Designing a nanobody against a CRM domain-containing protein

How does a binder grip a surface where charged and nonpolar side chains lie side by side? Burying hydrocarbon is generally favorable, but taking water away from a charge is costly unless a polar partner replaces it. This is the problem posed by a site of helices and loops on our target, a CRM domain-containing protein from Spirochaetaceae.

The target sequence: MNNTMAEELNSGARKFLSAKASLIKPVVMLGKEGATPQLIKALEEALRAHELVKLRFVDYKEDRKTIAAELARGVDARLVRIIGNVAVYYRPHEEPEKRRYTLPE

The starting nanobody: EVQLLESGGGEVQPGGSLRLSCAASGFTFSSYLMSWYRQAPGKQREWVSTIIRKRFPFYAESVKGRFTISRDNAKNTLYLQMSSLRAEDTAVYYCAAQDLLSPRDDGLEYWGQGTLVTVKP

Modelled complex:
Amino acid sequence: MNNTMAEELNSGARKFLSAKASLIKPVVMLGKEGATPQLIKALEEALRAHELVKLRFVDYKEDRKTIAAELARGVDARLVRIIGNVAVYYRPHEEPEKRRYTLPE
Amino acid sequence: EVQLLESGGGEVQPGGSLRLSCAASGFTFSSYLMSWYRQAPGKQREWVSTIIRKRFPFYAESVKGRFTISRDNAKNTLYLQMSSLRAEDTAVYYCAAQDLLSPRDDGLEYWGQGTLVTVKP
């Protein structure tokens, strides 16, 4: 019942991941239909594959902060930041030796 | 064992309202993405609405402005408030749950048996 919570991102880790995110393109698009089951599954699969994922809001831009936070909780990811209409998510692989990113500190 | 039990279906006049409920047991309700689907006679099952945790619902275009999805995590219950019902809303309505937190590898999709909504002319 009580889940082991993912580590909170300190400011150093947040800066590191933001810099890495500037080098990648959004791979999930949230359009007119919103956060359908298919979109949420696509986000989950992208996080499993890449750990650091950008989601672009093509619609629902006025509500992007609320939606981004709900999605982060739904897929057990950390919301690194929102840049314009793009939300940056981070979910590390459970096995430390398989993680793509080594966070500072 | 997981159970999803829909209720609240019935016959209603066009323009009327119904409230569907889906009682959930056998899993951590608050951790699941909850959705409503429907299947009209002779048609494929179609998505109606989704609510991720407790906020910001999403709707199929055909039901926007008429249907409201909500959930009560303390009561393990999902709701669909339907208003301004039309003949094309006639269908069996299904509750569905998805666990997308796959560290436990039990991200199975669960479905109820459905509740019939009939909108009569």

All structures and outcomes here are computed by a predictive model, and none has been checked by experiment. Residues are numbered sequentially along each chain, without an antibody numbering scheme. Every edit is in the binder, whose variable loops are CDR1, CDR2 and CDR3. Each mutant is made from, and compared with, the best design so far, called the working design. At first this is the starting nanobody, which the model cannot place reliably on the target.

1. What does Q98→M do, exchanging an amide for a thioether in CDR3? Result: The score is essentially unchanged, and the edit is not kept. Methionine is similar in length to glutamine and less polar, but neither design has a dependable position from which to read contacts.

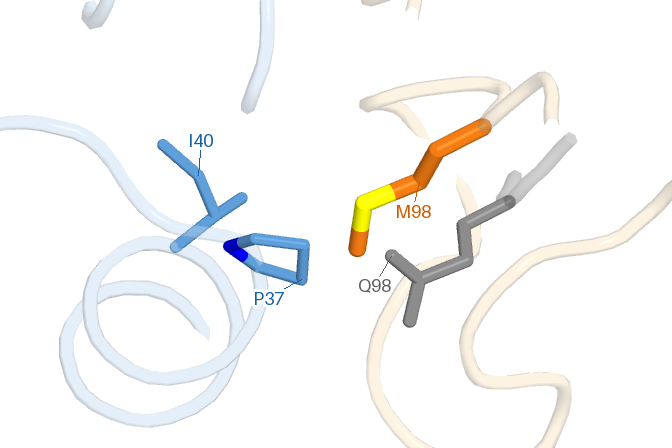
Q98→M is shown with target P37 and I40, the old side chain in gray, the new in orange and the target residues in blue. Each close-up shows one of several predicted models, with close polar atoms joined by dashes; the discussion ignores those that don't recur across predictions.

2. How does CDR2 respond to R55→K + F58→V? Result: The mutant is inferior by the score. It retains a positive charge and loses an aromatic ring, but its placement stays uncertain and the two effects cannot be separated.

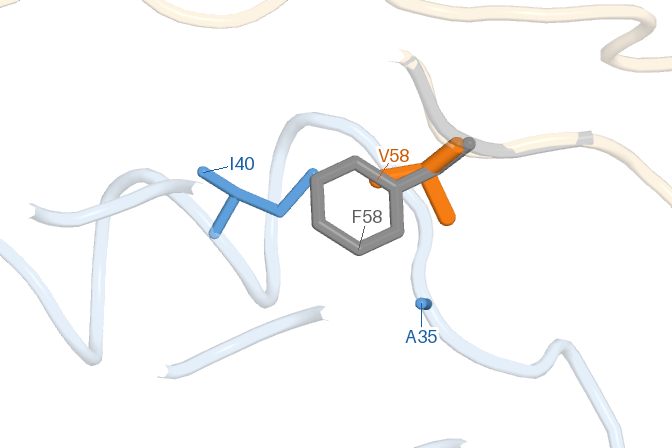
F58→V appears with target A35 and I40, the old binder overlaid on the new pose.

3. What about F58→Y, which gives that CDR2 ring a hydroxyl? Result: This edit is expected to reduce affinity. A polar tip may be unwelcome here, although there are no reliable contacts to confirm it.

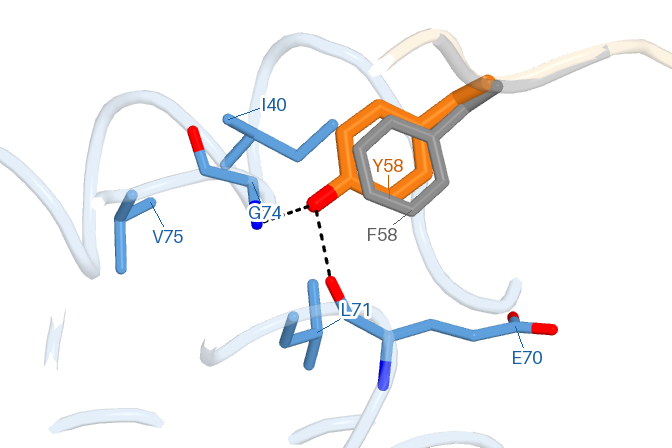
F58→Y appears with target I40, E70, L71, G74 and V75, the old binder overlaid on the new pose.

4. Does S102→T in CDR3 make a difference? Result: It is computed to be about neutral, so serine stays. Threonine keeps the hydroxyl and adds a methyl group, and the binding mode remains unresolved.

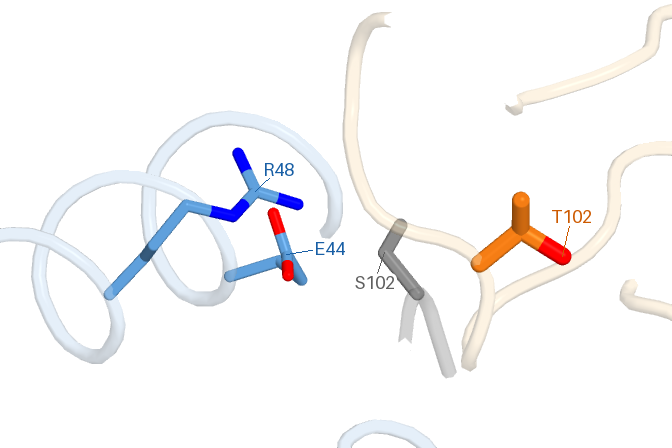
S102→T is shown with target E44 and R48.

5. What follows from Q98→F + L101→I in CDR3? Result: The mutant scores about level with the working design and is set aside. Adding a ring at one position and moving a hydrocarbon branch at the other still gives no trustworthy pose.

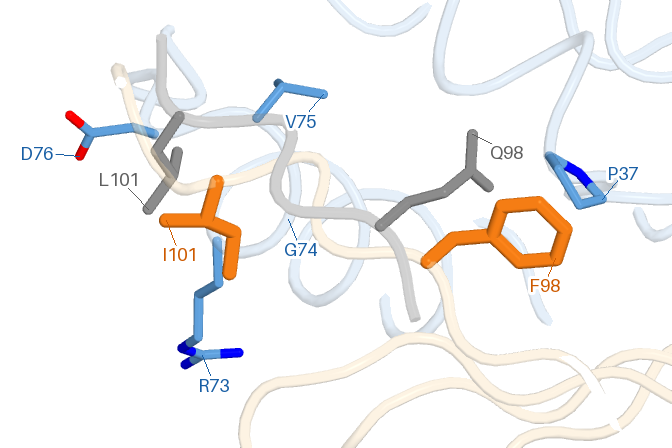
Q98→F + L101→I is shown with target P37, R73, G74, V75 and D76.

6. How does the same loop take S102→D + P103→L? Result: The pair is computed to be unfavorable. It introduces a negative charge and removes proline's restraint on the backbone. Either could matter, but without a settled pose the cause is unknown.

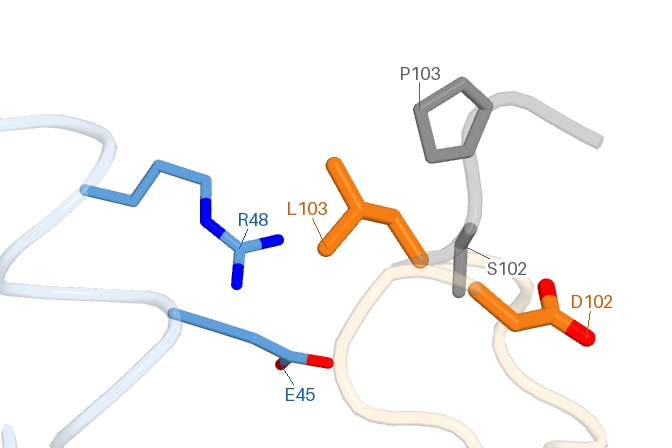
S102→D + P103→L appears with target E45 and R48, the old binder superposed on the new pose.

7. What happens with R53→K, one cation for another in CDR2? Result: Predicted affinity hardly moves, and arginine is retained. Neither version docks convincingly, so we learn little about this side chain's role.

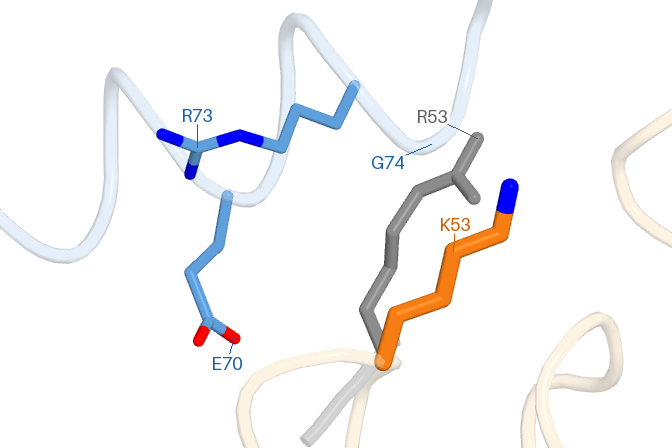
R53→K is shown with target E70, R73 and G74.

8. What does F58→I do, putting a branched hydrocarbon in CDR2? Result: By the score, it is inferior. Tyrosine and isoleucine have now each fallen short alone, which suggests a preference for phenylalanine's plain ring, though the geometry is still uncertain.

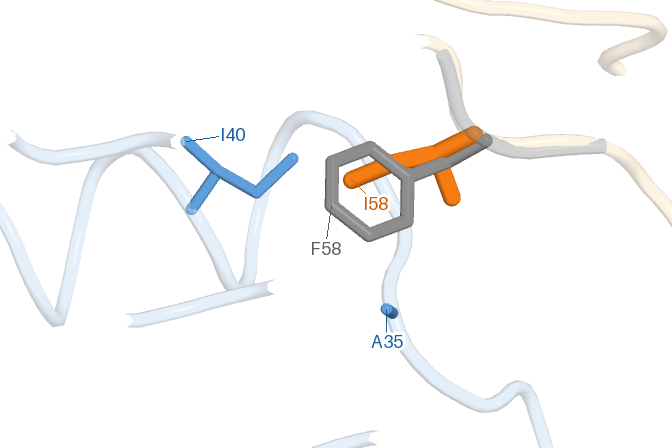
F58→I appears with target A35 and I40, the old binder superposed on the new pose.

9. What comes of L101→S, which makes a CDR3 side chain small and polar? Result: The edit is expected to enhance affinity greatly, and this mutant becomes the working design. The nanobody now takes a credible position, in which its S101 only grazes target R48. So slight a contact does not explain the gain. Perhaps serine suits the loop's shape or exposure to water better than a bulky hydrocarbon, which would also fit the lack of progress when isoleucine sits here in mutant 5.

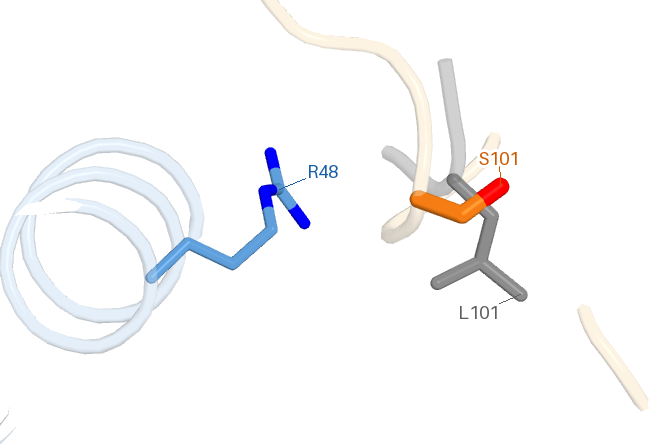
L101→S appears with target R48, the old binder overlaid on the new pose.

10. What is the effect of L33→W + F58→V, enlarging a CDR1 residue and shrinking one in CDR2? Result: The mutant is far inferior by the score. In the working design, L33 rests against target P37 and I40, while F58 meets target A35, I40, I67, E70 and L71. After the edits, the model can no longer place the binder. Tryptophan may crowd this largely nonpolar patch, or valine may leave it underfilled.

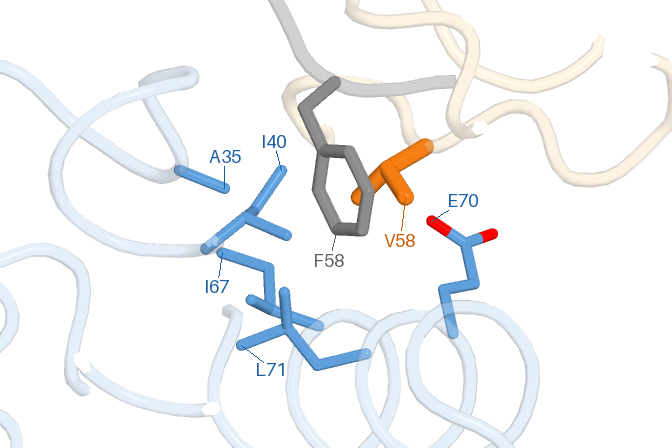
F58→V is shown with target A35, I40, I67, E70 and L71.

11. How does T50→L + R104→Y fare, spanning CDR2 and CDR3? Result: It is computed to be strongly unfavorable. Beforehand, binder T50 skims target A35, T36, P37 and I40, and the backbone of binder R104 hydrogen-bonds to target E45. Afterward, the pose is unreliable. There may be too little room for leucine, but neither edit is tested alone.

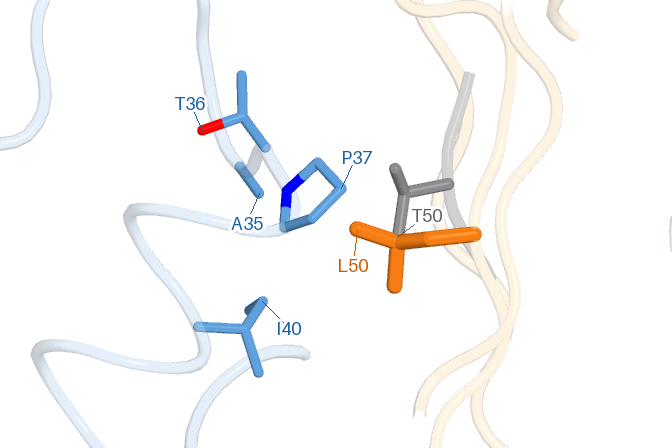
T50→L is shown with target A35, T36, P37 and I40.

12. What if CDR3 becomes more positive through Q98→R + D105→Q? Result: A large reduction in affinity is expected. Binder Q98 lightly contacts target P37 and K41, whereas binder D105 has no consistent partner on the target. The mutant loses its defined placement. Repulsion between the new arginine and target K41 is plausible, though losing the aspartate could also disturb the loop.

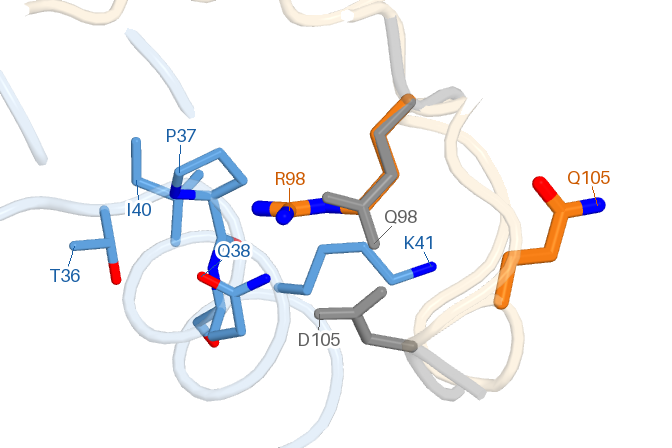
Q98→R + D105→Q appears with target T36, P37, Q38, I40 and K41, the mutant overlaid on the earlier design's pose.

13. What does R104→P do to CDR3? Result: The score stays about the same, and the working design stands. Proline has no backbone NH to donate, and the hydrogen bond to target E45 disappears with no lasting contact in its place. That bond therefore seems dispensable.

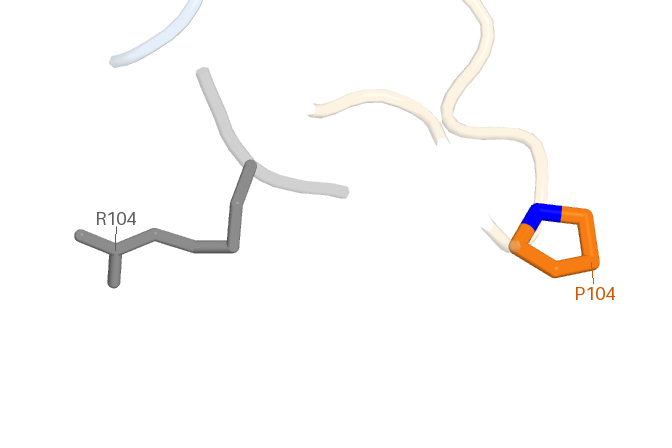
R104→P appears with the old binder overlaid on the new pose and no target residue near enough to draw.

14. What do two methionines, F56→M + Q98→M, bring to CDR2 and CDR3? Result: The mutant is far superior by the score and becomes the working design, keeping S101. Binder F56 lies against target R73 and G74, and M56 holds both while adding E70. Binder M98 settles onto target P37 and K41, which glutamine only brushes. Flexible, nonpolar methionine may fit well against proline and the hydrocarbon stems of charged residues.

Elsewhere, binder K54 gains contact and a salt bridge with target D76, binder W47 trades target E33 and G34 for P37, and binder R53 loses a hydrogen bond to the backbone of target R73. Neither edit can take sole credit: Q98→M is neutral in mutant 1, but that design lacks S101 and a defined pose.

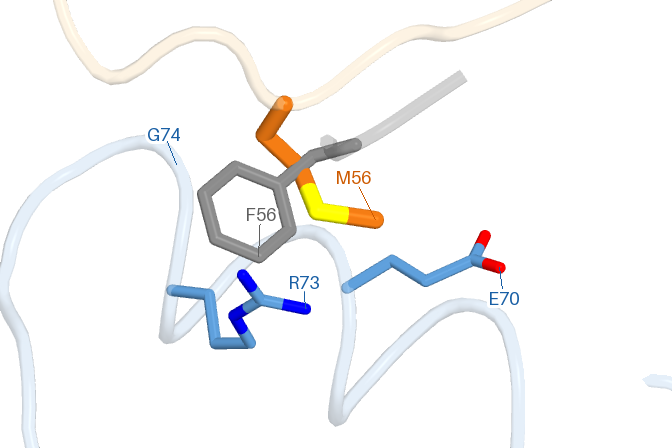
F56→M is shown with target E70, R73 and G74.

15. What happens when M56→V + L100→T shortens side chains in CDR2 and CDR3? Result: The combination is computed to be highly unfavorable. Binder V56 keeps target E70 and R73 but loses G74. Binder L100 covers target I40, K41 and E44, and T100 gives up I40 while gaining a backbone hydrogen bond to target R48. A salt bridge also forms between binder R53 and target E44. The new polar contacts apparently fail to repay the lost packing.

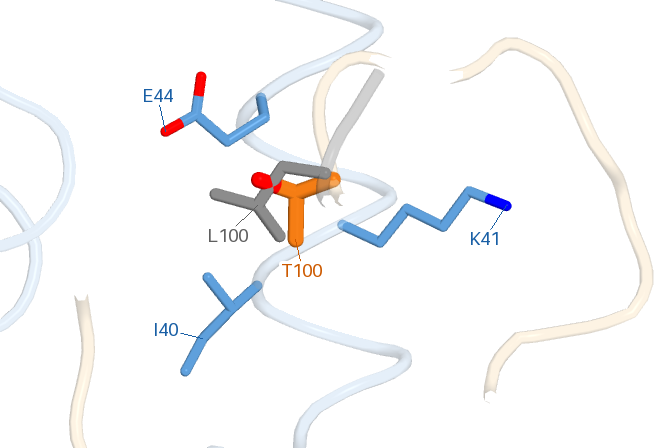
L100→T is shown with target I40, K41 and E44.

16. How about D106→Y, from an acid to an aromatic residue in CDR3? Result: This mutant is inferior by the score. Binder D106 has only a glancing contact with target Q38, while tyrosine leans on target K41 and E45. Meanwhile, binder L100 loses target I40, and binder S102 loses its backbone hydrogen bond to target K41. Binder R53 pairs with target E44 but also approaches the like charge of target R91. The ring seems to gain its contacts at the expense of others.

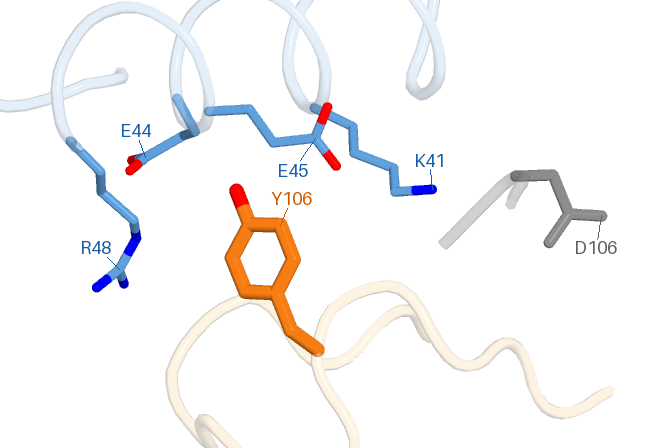
D106→Y appears with target K41, E44, E45 and R48, the old binder superposed on the new pose.

17. What does R104→L do, replacing a CDR3 charge with hydrocarbon? Result: It is expected to reduce affinity. Arginine now only brushes target K41, whereas leucine sits against target E45, and binder T50 closes in on target P37. The added contacts do not explain the loss. Since proline is tolerated in mutant 13, on an earlier working design, covering a carboxylate with leucine may matter more than removing the positive charge.

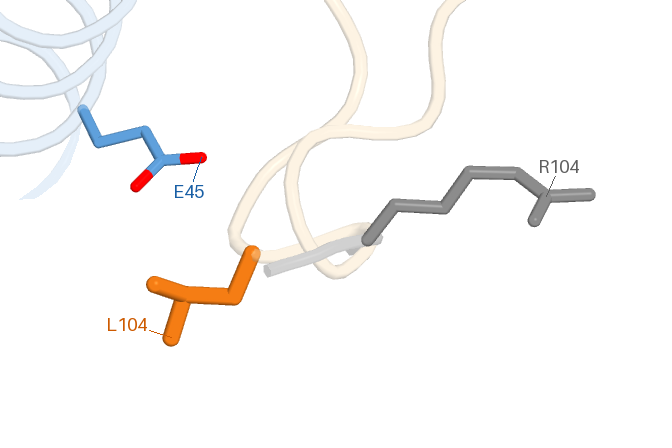
R104→L appears with target E45, the old binder overlaid on the new pose.

18. What follows when CDR3 carries L100→T + R104→L? Result: By the score, the mutant is greatly inferior. The contacts of binder L100 with target I40, K41 and E44, and the faint one of binder R104 with target K41, give way to an uncertain pose. The drop exceeds that from R104→L alone, suggesting that L100 is an important support.

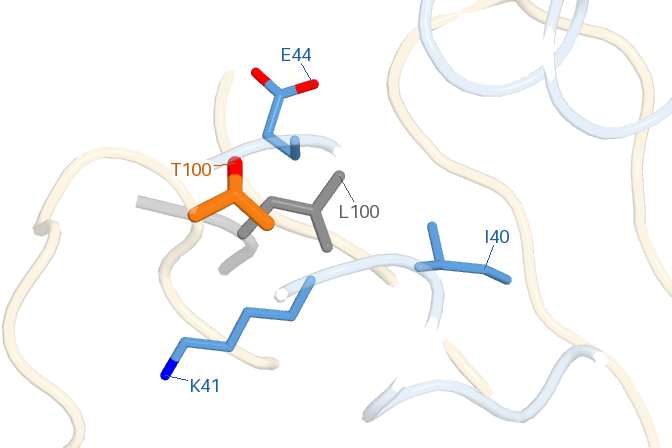
L100→T is shown with target I40, K41 and E44.

19. What is the effect of I52→T in CDR2? Result: The edit is computed to be unfavorable. Binder I52 reaches target I40 and G74, but the smaller, more polar threonine reaches only G74. Binder K54 also loses its packing against target D76. As in mutants 15 and 16, reduced coverage of target I40 may contribute.

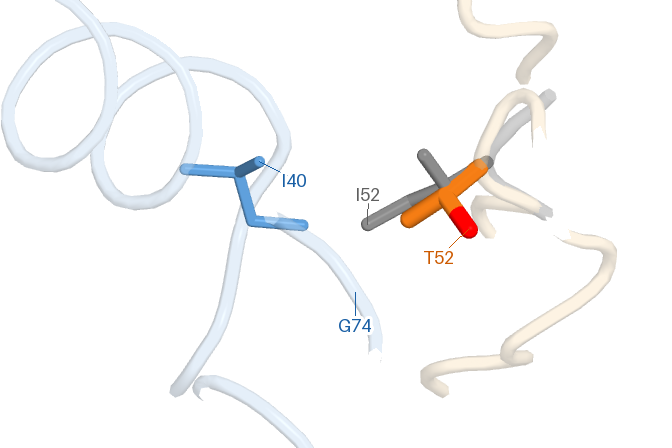
I52→T is shown with target I40 and G74.

The best design overall is mutant 14, which carries F56→M + Q98→M + L101→S. It is far superior to the start by the score, and its interface is predicted with moderate confidence.

Its sequence: EVQLLESGGGEVQPGGSLRLSCAASGFTFSSYLMSWYRQAPGKQREWVSTIIRKRMPFYAESVKGRFTISRDNAKNTLYLQMSSLRAEDTAVYYCAAMDLSSPRDDGLEYWGQGTLVTVKP

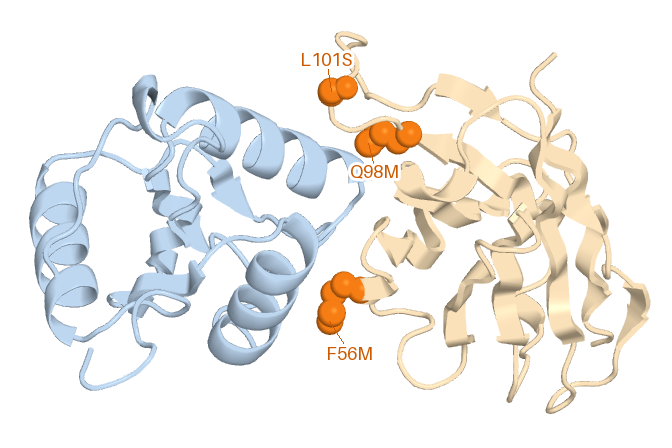
The whole final complex shows the target in pale blue and the binder in pale orange, with side chains that differ from the start as orange spheres.

What, then, does this target want from a binder? The predictions favor nonpolar cover over target P37 and I40 and their neighbors, supplied by binder L33, I52, F58, M98 and L100, with M56 extending across target E70, R73 and G74. Phenylalanine is preferred at binder position 58, sizable aliphatic side chains at 52 and 100, and methionines, judged as a pair, at 56 and 98. At position 101, small, polar serine is favored over leaucine.

Polar contacts complete the modelled interface: binder K54 pairs with target D76, and the backbone of binder S102 hydrogen-bonds to target K41. The binder's framework also takes part, with Y37 touching target P37 and hydrogen-bonding to Q38, W47 covering target A35, T36 and P37, and E61 meeting target Y60.

The predictions argue against threonine at binder position 52 or 100, leucine at 104 and tyrosine at 106. Extra bulk at 33 or 50, valine at 56 and arginine at 98 are also suspect, though each appears only in paired edits. Above all, they favor preserving the nonpolar cover over trading it for additional contacts elsewhere.